Interviewer: What surface of the target does this nanobody cover?

Designer: A helical stretch and nearby loops on a fimbrial protein from Enterobacteriaceae. The structures and all effects on binding are model predictions, with no assay behind them.

Interviewer: The target sequence is: MATGKSNVAMGLLAPESSVNSAWGFNLITGKTVTWLLDTQYGAPGRARGVGVRVYRAGNPVNFMAVSTVGSGSEGGWMPVIGSNTQQNGSQDGINYYSESFEARLASFGADTLTAGGYQSHVQVLLRIQ

The starting nanobody is: QVQLVETGGGLVQAGGSLRLSCATSGFTVSTANGGWYRQAPGKERELVASIIKNGDTNYADSVKGRFTISRDNAKNTISLEMNSLKPDDTAVYYCNIFLGYSTGEENWGQGTQVTVSS

Modelled complex:
């Protein structure tokens, strides 16, 4: 029993530095990026050629590339309760839901692939529609 | 204001070479990621080669081993050396500098035509 009915959307906003590096590897699609790169990509000691992808219920999701919160931007927004969201019951008239998200570190196919550190983050944005 | 001027295009026979140059102003090229794109008639603009701040490069599969992107920070230029040219390389070539999401989309110049005859 999935409801799918939600007035709330969420987005995973990538840091500007990650978006800038992703552009150099052709990883931007519209207003989103496909891979979350290290915030200091290319600095000494940082791995090259790797990034993080996020999967929602086994399906890849993209990160928002736009740095301005609340701009009305399209792309990268997803419903908080989606078609695959599992309903975990009701209590006192409140429905409870859960969904799996996975973050995977992997090669995105750059010409240079080296070992090293990785550090990045996202800002989770919420929007009532 | 960021300004980009592409030069070096022309007509060349298959197997020939060209060197494109992108003069940039309004920013320091060493602090940004740069790239060369191309667009053939009726096709979408595609990334050909890019060079990121630390000097790492990326190439489209169709040009790997034939094209070389480089950056000259003293002259504030980005160049594309194109060797072993094929008729399929015929397109208008554009450089671009990505300084942020919105800035990158606004920095296209007129481009320079490359025509490769067989």
């Amino acid at each position: 029993m999935a409801t799918g009915k939600s007035n709330v959307a969420m987005g995973l906003l990538a840091p500007e530095s990650s978006v800038n590096s992703a552009w150099g590897f052709n990883l931007i699609t519209g207003k989103t990026v496909t891979w979350l790169l290290d915030t200091q990509y290319g600095a000494p000691g940082r791995a090259r050629g790797v990034g993080v992808r996020v999967y929602r219920a086994g399906n890849p999701v993209n990160f928002m590339a736009v740095s301005t919160v609340g701009s009305g931007s399209e792309g990268g927004w997803m419903p908080v309760i989606g078609s695959n969201t599992q309903q975990n019951g009701s209590q006192d008239g409140i429905n409870y839901y859960s969904e799996s998200f996975e973050a995977r570190l992997a090669s995105f196919g750059a010409d240079t692939l080296t070992a090293g550190g990785y550090q990045s983050h996202v800002q989770v944005l919420l929007r009532i529609q | 204001q960021v300004q980009l001027v592409e030069t070096g295009g022309g007509l060349v026979q298959a197997g020939g070479s060209l060197r494109l140059s992108c003069a940039t102003s309004g920013f320091t090229v060493s602090t940004a990621n740069g790239g060369w794109y191309r667009q053939a008639p009726g096709k979408e603009r595609e990334l050909v080669a890019s060079i990121i701040k630390n000097g790492d490069t990326n190439y489209a599969d169709s040009v790997k081993g034939r094209f070389t992107i480089s950056r000259d920070n003293a002259k504030n230029t980005i160049s594309l050396e194109m060797n072993s040219l094929k008729p399929d390389d015929t397109a208008v070539y554009y450089c671009n500098i990505f300084l942020g999401y919105s800035t990158g989309e606004e920095n296209w110049g007129q481009g320079t035509q490359v025509t490769v005859s067989s």

Numbering runs sequentially along each chain, without an antibody scheme. The first step is Ser50Leu, in the binder's CDR2 loop. Is binding up, down or flat?

Designer: The starting design has no reliable pose, so Ser50's partners are unknown. Predicted binding is down. The variant cannot be placed reliably either, leaving the drop unexplained.

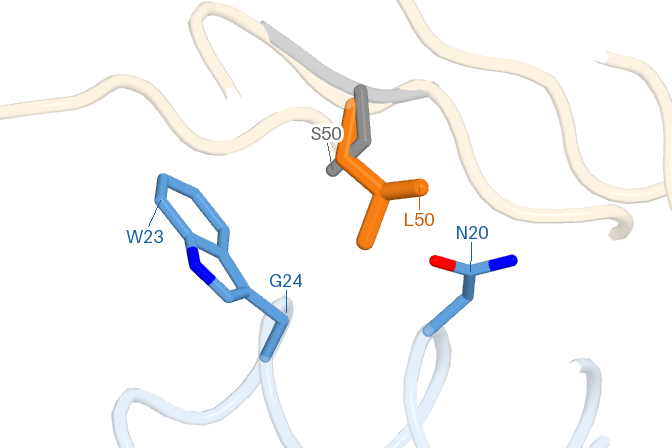
Ser50Leu near target Asn20, Trp23 and Gly24, with the old binder overlaid on the new pose, the old side chain gray, the new orange and target residues blue. Dashes in these pictures mark polar contacts in a single prediction; only those that persist from model to model count as bonds in the text.

Interviewer: If you tried Ile52Asn, also in CDR2, what would you anticipate?

Designer: A predicted decline. A polar amide replaces a hydrophobic side chain, but neither pose is certain enough to say why that matters.

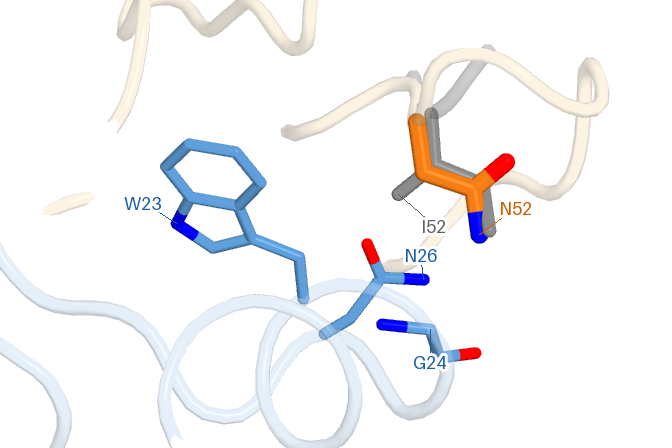
Ile52Asn near target Trp23, Gly24 and Asn26, with the binders overlaid.

Interviewer: How would binding shift with Ser50Arg in CDR2 and Leu99Tyr in CDR3?

Designer: It is expected to weaken. The pose remains unsettled, and neither substitution can be singled out.

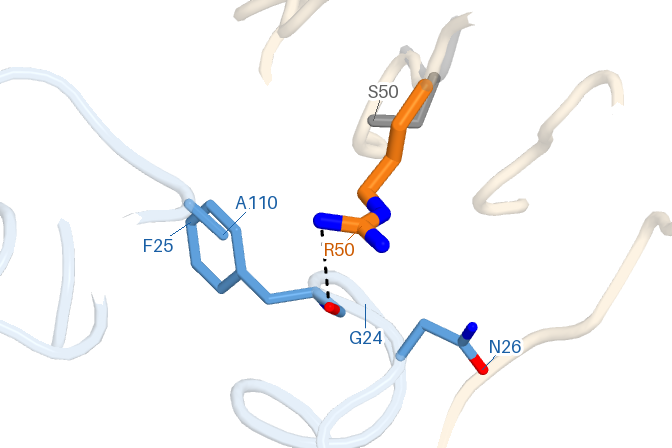
Ser50Arg near target Gly24, Phe25, Asn26 and Ala110, with the binders overlaid.

Interviewer: What's the verdict on Asn58Ser in CDR2 with Tyr101Ala in CDR3?

Designer: Unfavourable, with weaker predicted binding. Both side chains shrink, but there are no dependable contacts to interpret. The starting sequence remains the best design so far.

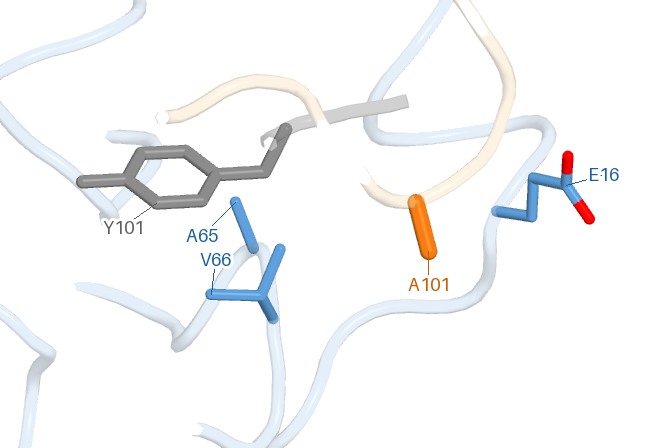
Tyr101Ala near target Glu16, Ala65 and Val66, with the binders overlaid.

Interviewer: Does Asp56Ile in CDR2, with Leu99Arg in CDR3, strengthen the binder's hold?

Designer: Yes, predicted binding strengthens greatly, and both carry forward. A credible pose emerges, with Ile56 against target Phe25, Gly42 and Arg48, while Arg99 only grazes target Glu16. Isoleucine plausibly suits the phenyl ring and arginine's hydrocarbon stem better than charged aspartate does, although the credit belongs to the pair.

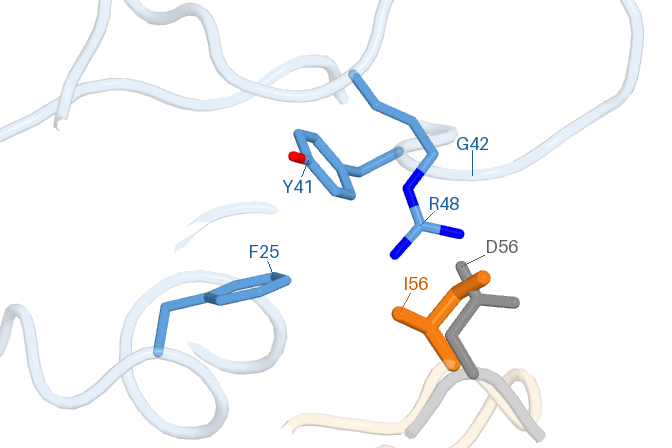
Asp56Ile near target Phe25, Tyr41, Gly42 and Arg48, with the binders overlaid.

Interviewer: Up, down or flat for Phe98Ile with Arg99Lys, both in CDR3?

Designer: Phe98 rests against target Val19, Asn20 and Trp23 in the helical stretch, and Arg99 skims Glu16. Computed binding is sharply down. Ile98 keeps only Trp23, while Lys99 still skims Glu16. Binder Tyr37 gains a hydrogen bond to target Trp23 as binder Glu106 loses one. Losing the broad ring may be the main cost.

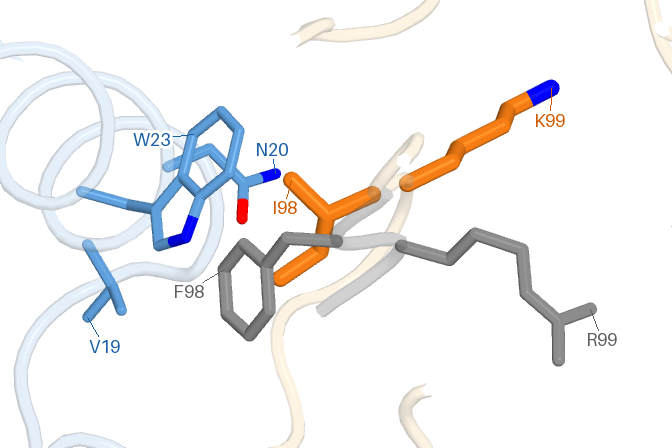
Phe98Ile and Arg99Lys with target Val19, Asn20 and Trp23.

Interviewer: What would you anticipate from Phe98Ile alone, starting from those same contacts?

Designer: A large predicted decline, so this substitution does harm without Arg99Lys. Ile98 again reaches only target Trp23, and new hydrogen bonds from binder Asn33 and Tyr101 to target Asn20 do not compensate. A shorter, branched side chain probably cannot cover the helix as the ring does.

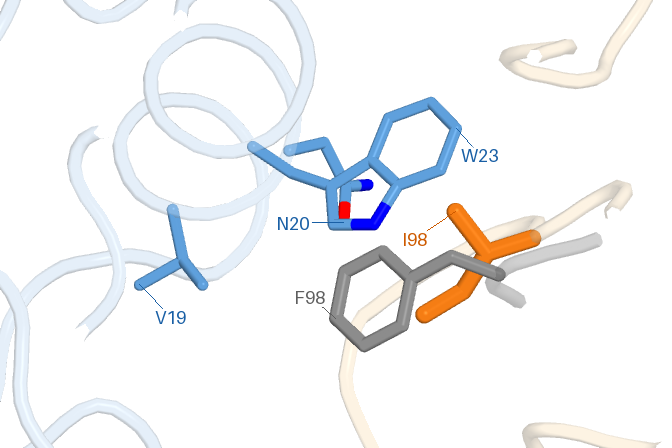
Phe98Ile with target Val19, Asn20 and Trp23.

Interviewer: How would binding shift with Gly35Lys in CDR1 and Tyr101Asn in CDR3?

Designer: Gly35 just reaches target Trp23, while Tyr101 lies against target Val19, Lys31, Ala65 and Val66. Binding is expected to weaken. Lys35 meets Trp23 and hydrogen-bonds to its backbone. Asn101 bonds to the backbone of target Ala14 and contacts Glu16 and Val19. Those gains may be outweighed by losing the tyrosine ring and by binder Ile56 leaving target Phe25 and Arg48.

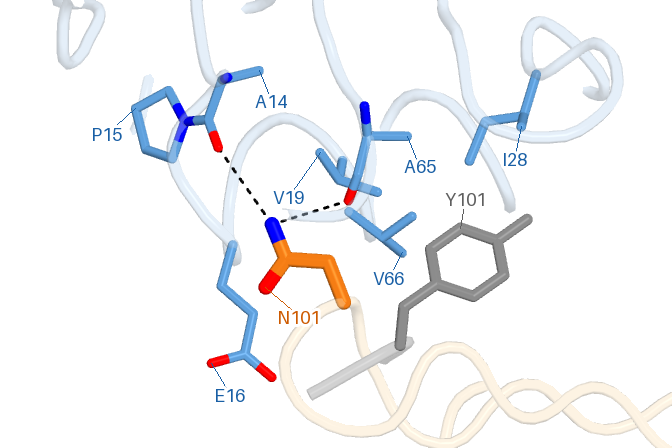
Tyr101Asn with target Ala14, Glu16, Val19, Ala65 and Val66.

Interviewer: What's the verdict on Ile56Lys with Phe98Tyr?

Designer: Ile56 sits against target Phe25, Gly42 and Arg48, and Phe98 against the helix. The prediction is strongly unfavourable, and the pose becomes unreliable. Lysine might be repelled by Arg48, or tyrosine's hydroxyl might fit poorly, but no contacts can confirm either idea.

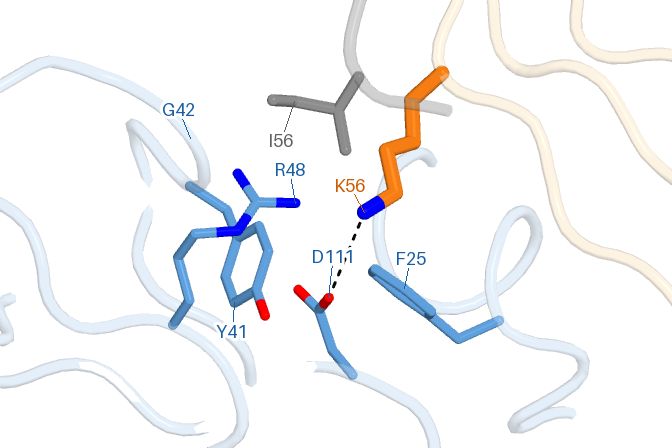
Ile56Lys with target Phe25, Gly42, Arg48 and Asp111.

Interviewer: Does Asn54Tyr in CDR2 strengthen the hold?

Designer: Asn54 hydrogen-bonds to the backbone of target Tyr41. Yes, modelled binding strengthens, and Tyr54 joins the best design so far. It lies along the target loop of Gln40, Tyr41, Gly42 and Ala43. Elsewhere, binder Tyr37 meets target Trp23, while binder Glu106 loses its bond there. The ring's broad coverage seems worth more than the amide's hydrogen bond.

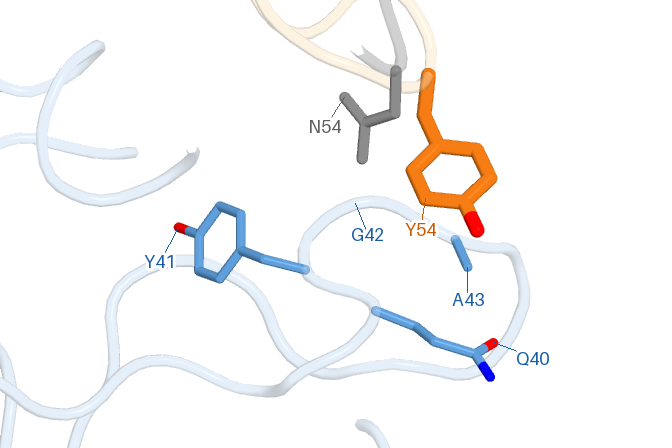
Asn54Tyr with target Gln40, Tyr41, Gly42 and Ala43.

Interviewer: Up, down or flat for Ile56Val with Ser102Gly in CDR3?

Designer: Ile56 contacts target Phe25, Gly42 and Arg48, and Ser102 has no lasting partner. Predicted binding is up, and both are kept. Val56 retains Phe25 and Arg48, while Gly102 also lacks a steady partner. Binder Gly100 gains a backbone hydrogen bond to target Asn20, binder Tyr101 reaches target Leu13, and binder Phe98 trades target Val19 for Gly24. Glycine may let CDR3 settle differently, but neither substitution is isolated.

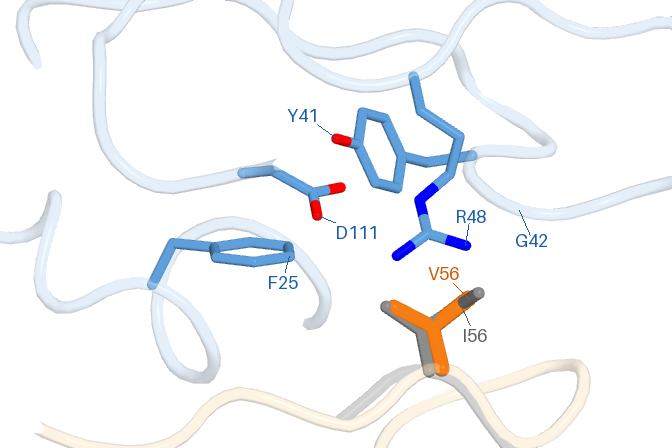
Ile56Val with target Phe25, Gly42 and Arg48.

Interviewer: If you tried Tyr54Asn with Phe98Gly, what would you anticipate?

Designer: Tyr54 covers the target loop from Gln40 to Ala43, and Phe98 now meets target Trp23 and Gly24. A steep decline is predicted. Asn54 only brushes target Tyr41, and Gly98 hardly reaches Trp23. The binder shifts, taking its Val56 off target Phe25 and Arg48. Removing both rings probably leaves too little to hold it in place.

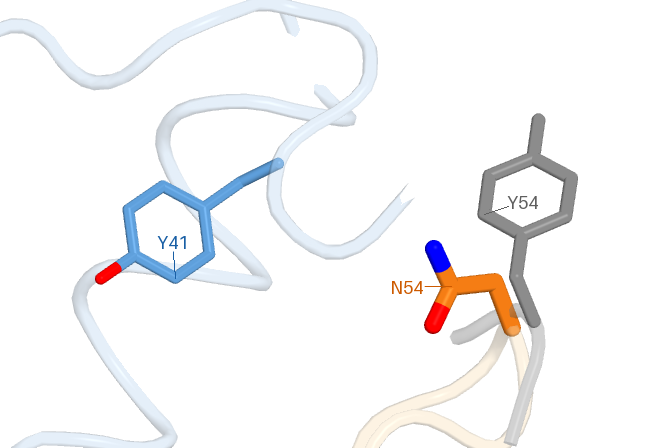
Tyr54Asn near target Tyr41, with the binders overlaid.

Interviewer: How would binding shift with Gly100Leu and Tyr101Pro in CDR3?

Designer: Gly100's backbone bonds to target Asn20. Tyr101 nestles among target Leu13, Glu16, Val19, Ala65 and Val66, hydrogen-bonding to Ala14's backbone and, through its own backbone, to Glu16. Binding is expected to weaken greatly. Leu100 meets Glu16 and Val19, but Pro101 has no stable contact and the pose moves. Proline lacks both the aromatic ring and a backbone NH, which may matter alongside leucine's bulk.

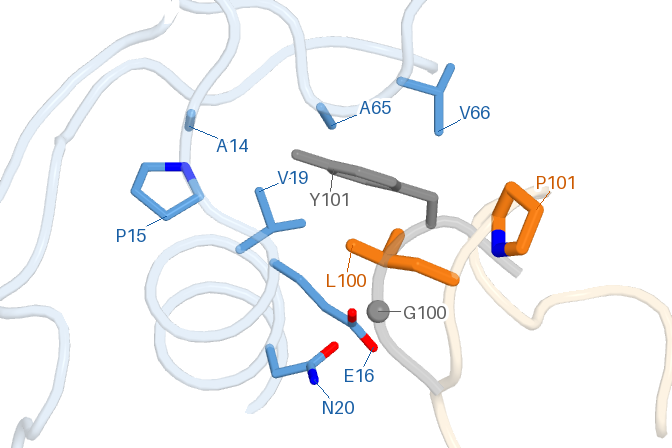
Gly100Leu and Tyr101Pro with target Ala14, Glu16, Val19, Asn20, Ala65 and Val66.

Interviewer: What's the verdict on Phe98Met, where the ring touches target Trp23 and Gly24?

Designer: Unfavourable, with weaker computed binding. Met98 reaches target Val19, Asn20 and Trp23, but binder Gly100 loses its bond to Asn20, and binder Tyr101 and Thr103 leave target Val66 and Trp23, respectively. A flexible chain may support CDR3 less well than a flat ring.

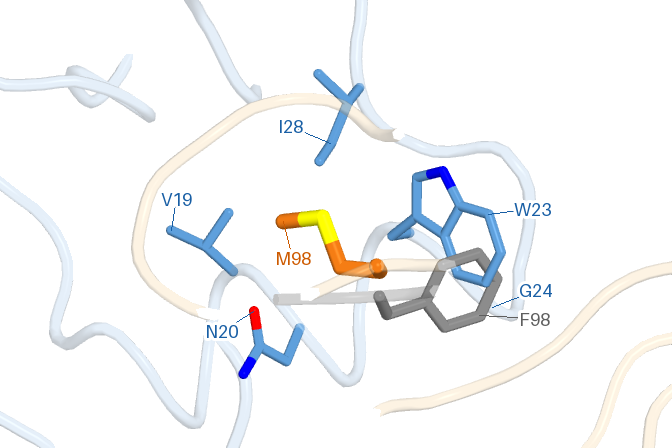
Phe98Met with target Val19, Asn20, Trp23 and Gly24.

Interviewer: Thr103 in CDR3 leans on target Trp23. Does Thr103Tyr strengthen the hold?

Designer: No, predicted binding gets weaker. Tyr103 makes only glancing contact with target Trp23 and Lys31, suggesting that the ring cannot settle where compact threonine does.

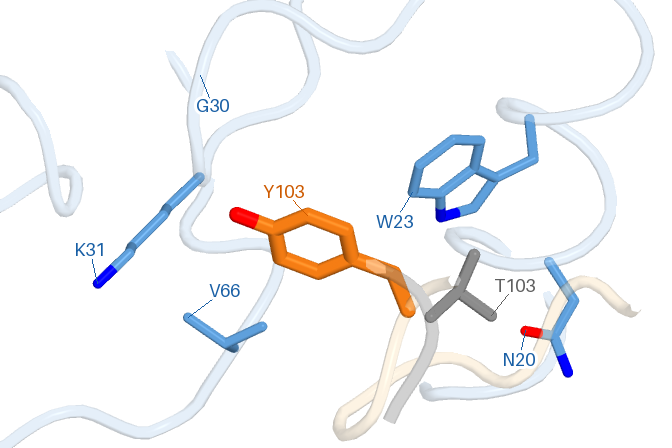
Thr103Tyr with target Asn20, Trp23 and Lys31.

Interviewer: Up, down or flat for Arg99Ala with Gly100Ser?

Designer: Arg99 lightly touches target Glu16 and Asn20, and Gly100 has its backbone bond to Asn20. Modelled binding is down. Ala99 grazes Asn20, while Ser100 contacts and hydrogen-bonds to Glu16. Binder Phe98 loses target Gly24 and binder Thr103 loses target Trp23, so the loop may sit less snugly.

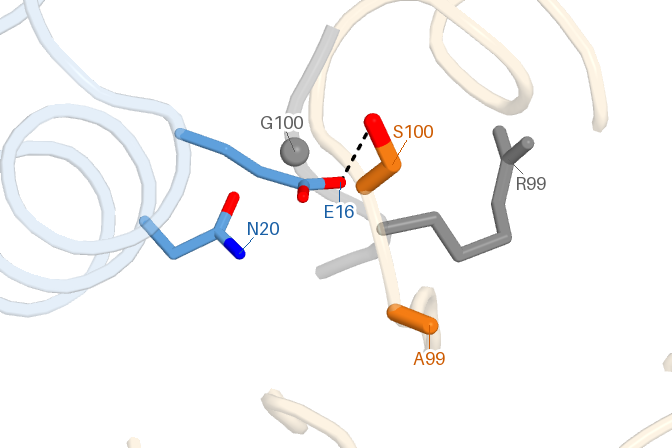
Arg99Ala and Gly100Ser with target Glu16 and Asn20.

Interviewer: What would you anticipate from Gly100Ser alone, starting from that bond to target Asn20?

Designer: A predicted decline, even with Arg99 retained. Ser100 rests on target Glu16 without the Asn20 bond, and binder Tyr101 loses target Leu13 and its bonds to Ala14 and Glu16. A side chain here probably disturbs the loop's shape, consistent with the other variants at this position.

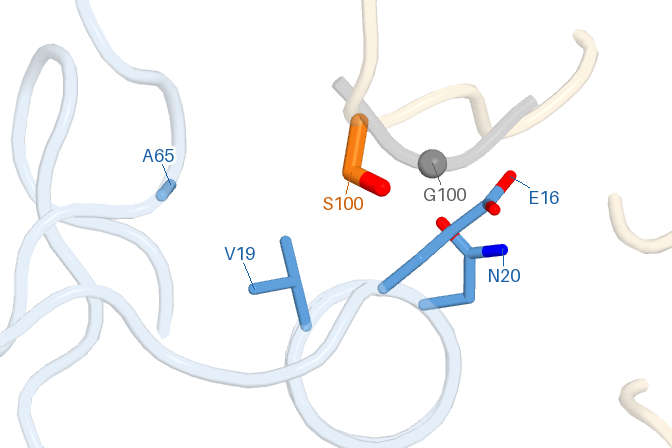
Gly100Ser with target Glu16, Val19, Asn20 and Ala65.

Interviewer: Which design is best overall?

Designer: The one carrying Asn54Tyr, Asp56Val, Leu99Arg and Ser102Gly. It is predicted to bind far better than the start, with a confidently modelled interface. Its sequence is: QVQLVETGGGLVQAGGSLRLSCATSGFTVSTANGGWYRQAPGKERELVASIIKYGVTNYADSVKGRFTISRDNAKNTISLEMNSLKPDDTAVYYCNIFRGYGTGEENWGQGTQVTVSS

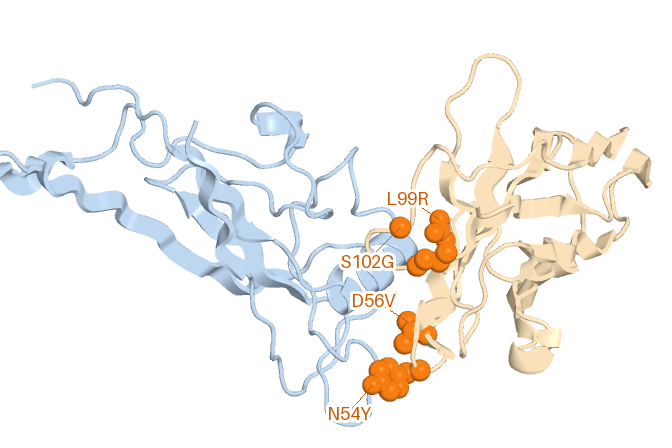
The whole final complex, with the target pale blue, the binder pale orange and side chains that differ from the start as orange spheres.

Interviewer: What does this target want from a binder?

Designer: In CDR2, the predictions favour tyrosine at 54 along the target's Gln40 to Ala43 loop, and a branched hydrophobic residue at 56 against target Phe25 and Arg48. Binder Ser50 and Asn58 hydrogen-bond to the backbone of target Gly24, while binder Ile52 and framework Leu47 contact target Ser21 and Asn26, respectively.

In CDR3, they favour phenylalanine at 98 and compact threonine at 103 against target Trp23, glycine at 100 bonding to target Asn20, and tyrosine at 101 spanning the helix and target Ala65 and Val66. Binder Arg99 and Gly102 make little contact and arrive only in pairs of substitutions, so their own value is uncertain.

The predictions argue against removing the rings at 54, 98 or 101, adding a side chain at 100, putting a large ring at 103 and, more tentatively, placing a charge at 56. New hydrogen bonds do not appear to repay the loss of a well-seated aromatic ring on this surface.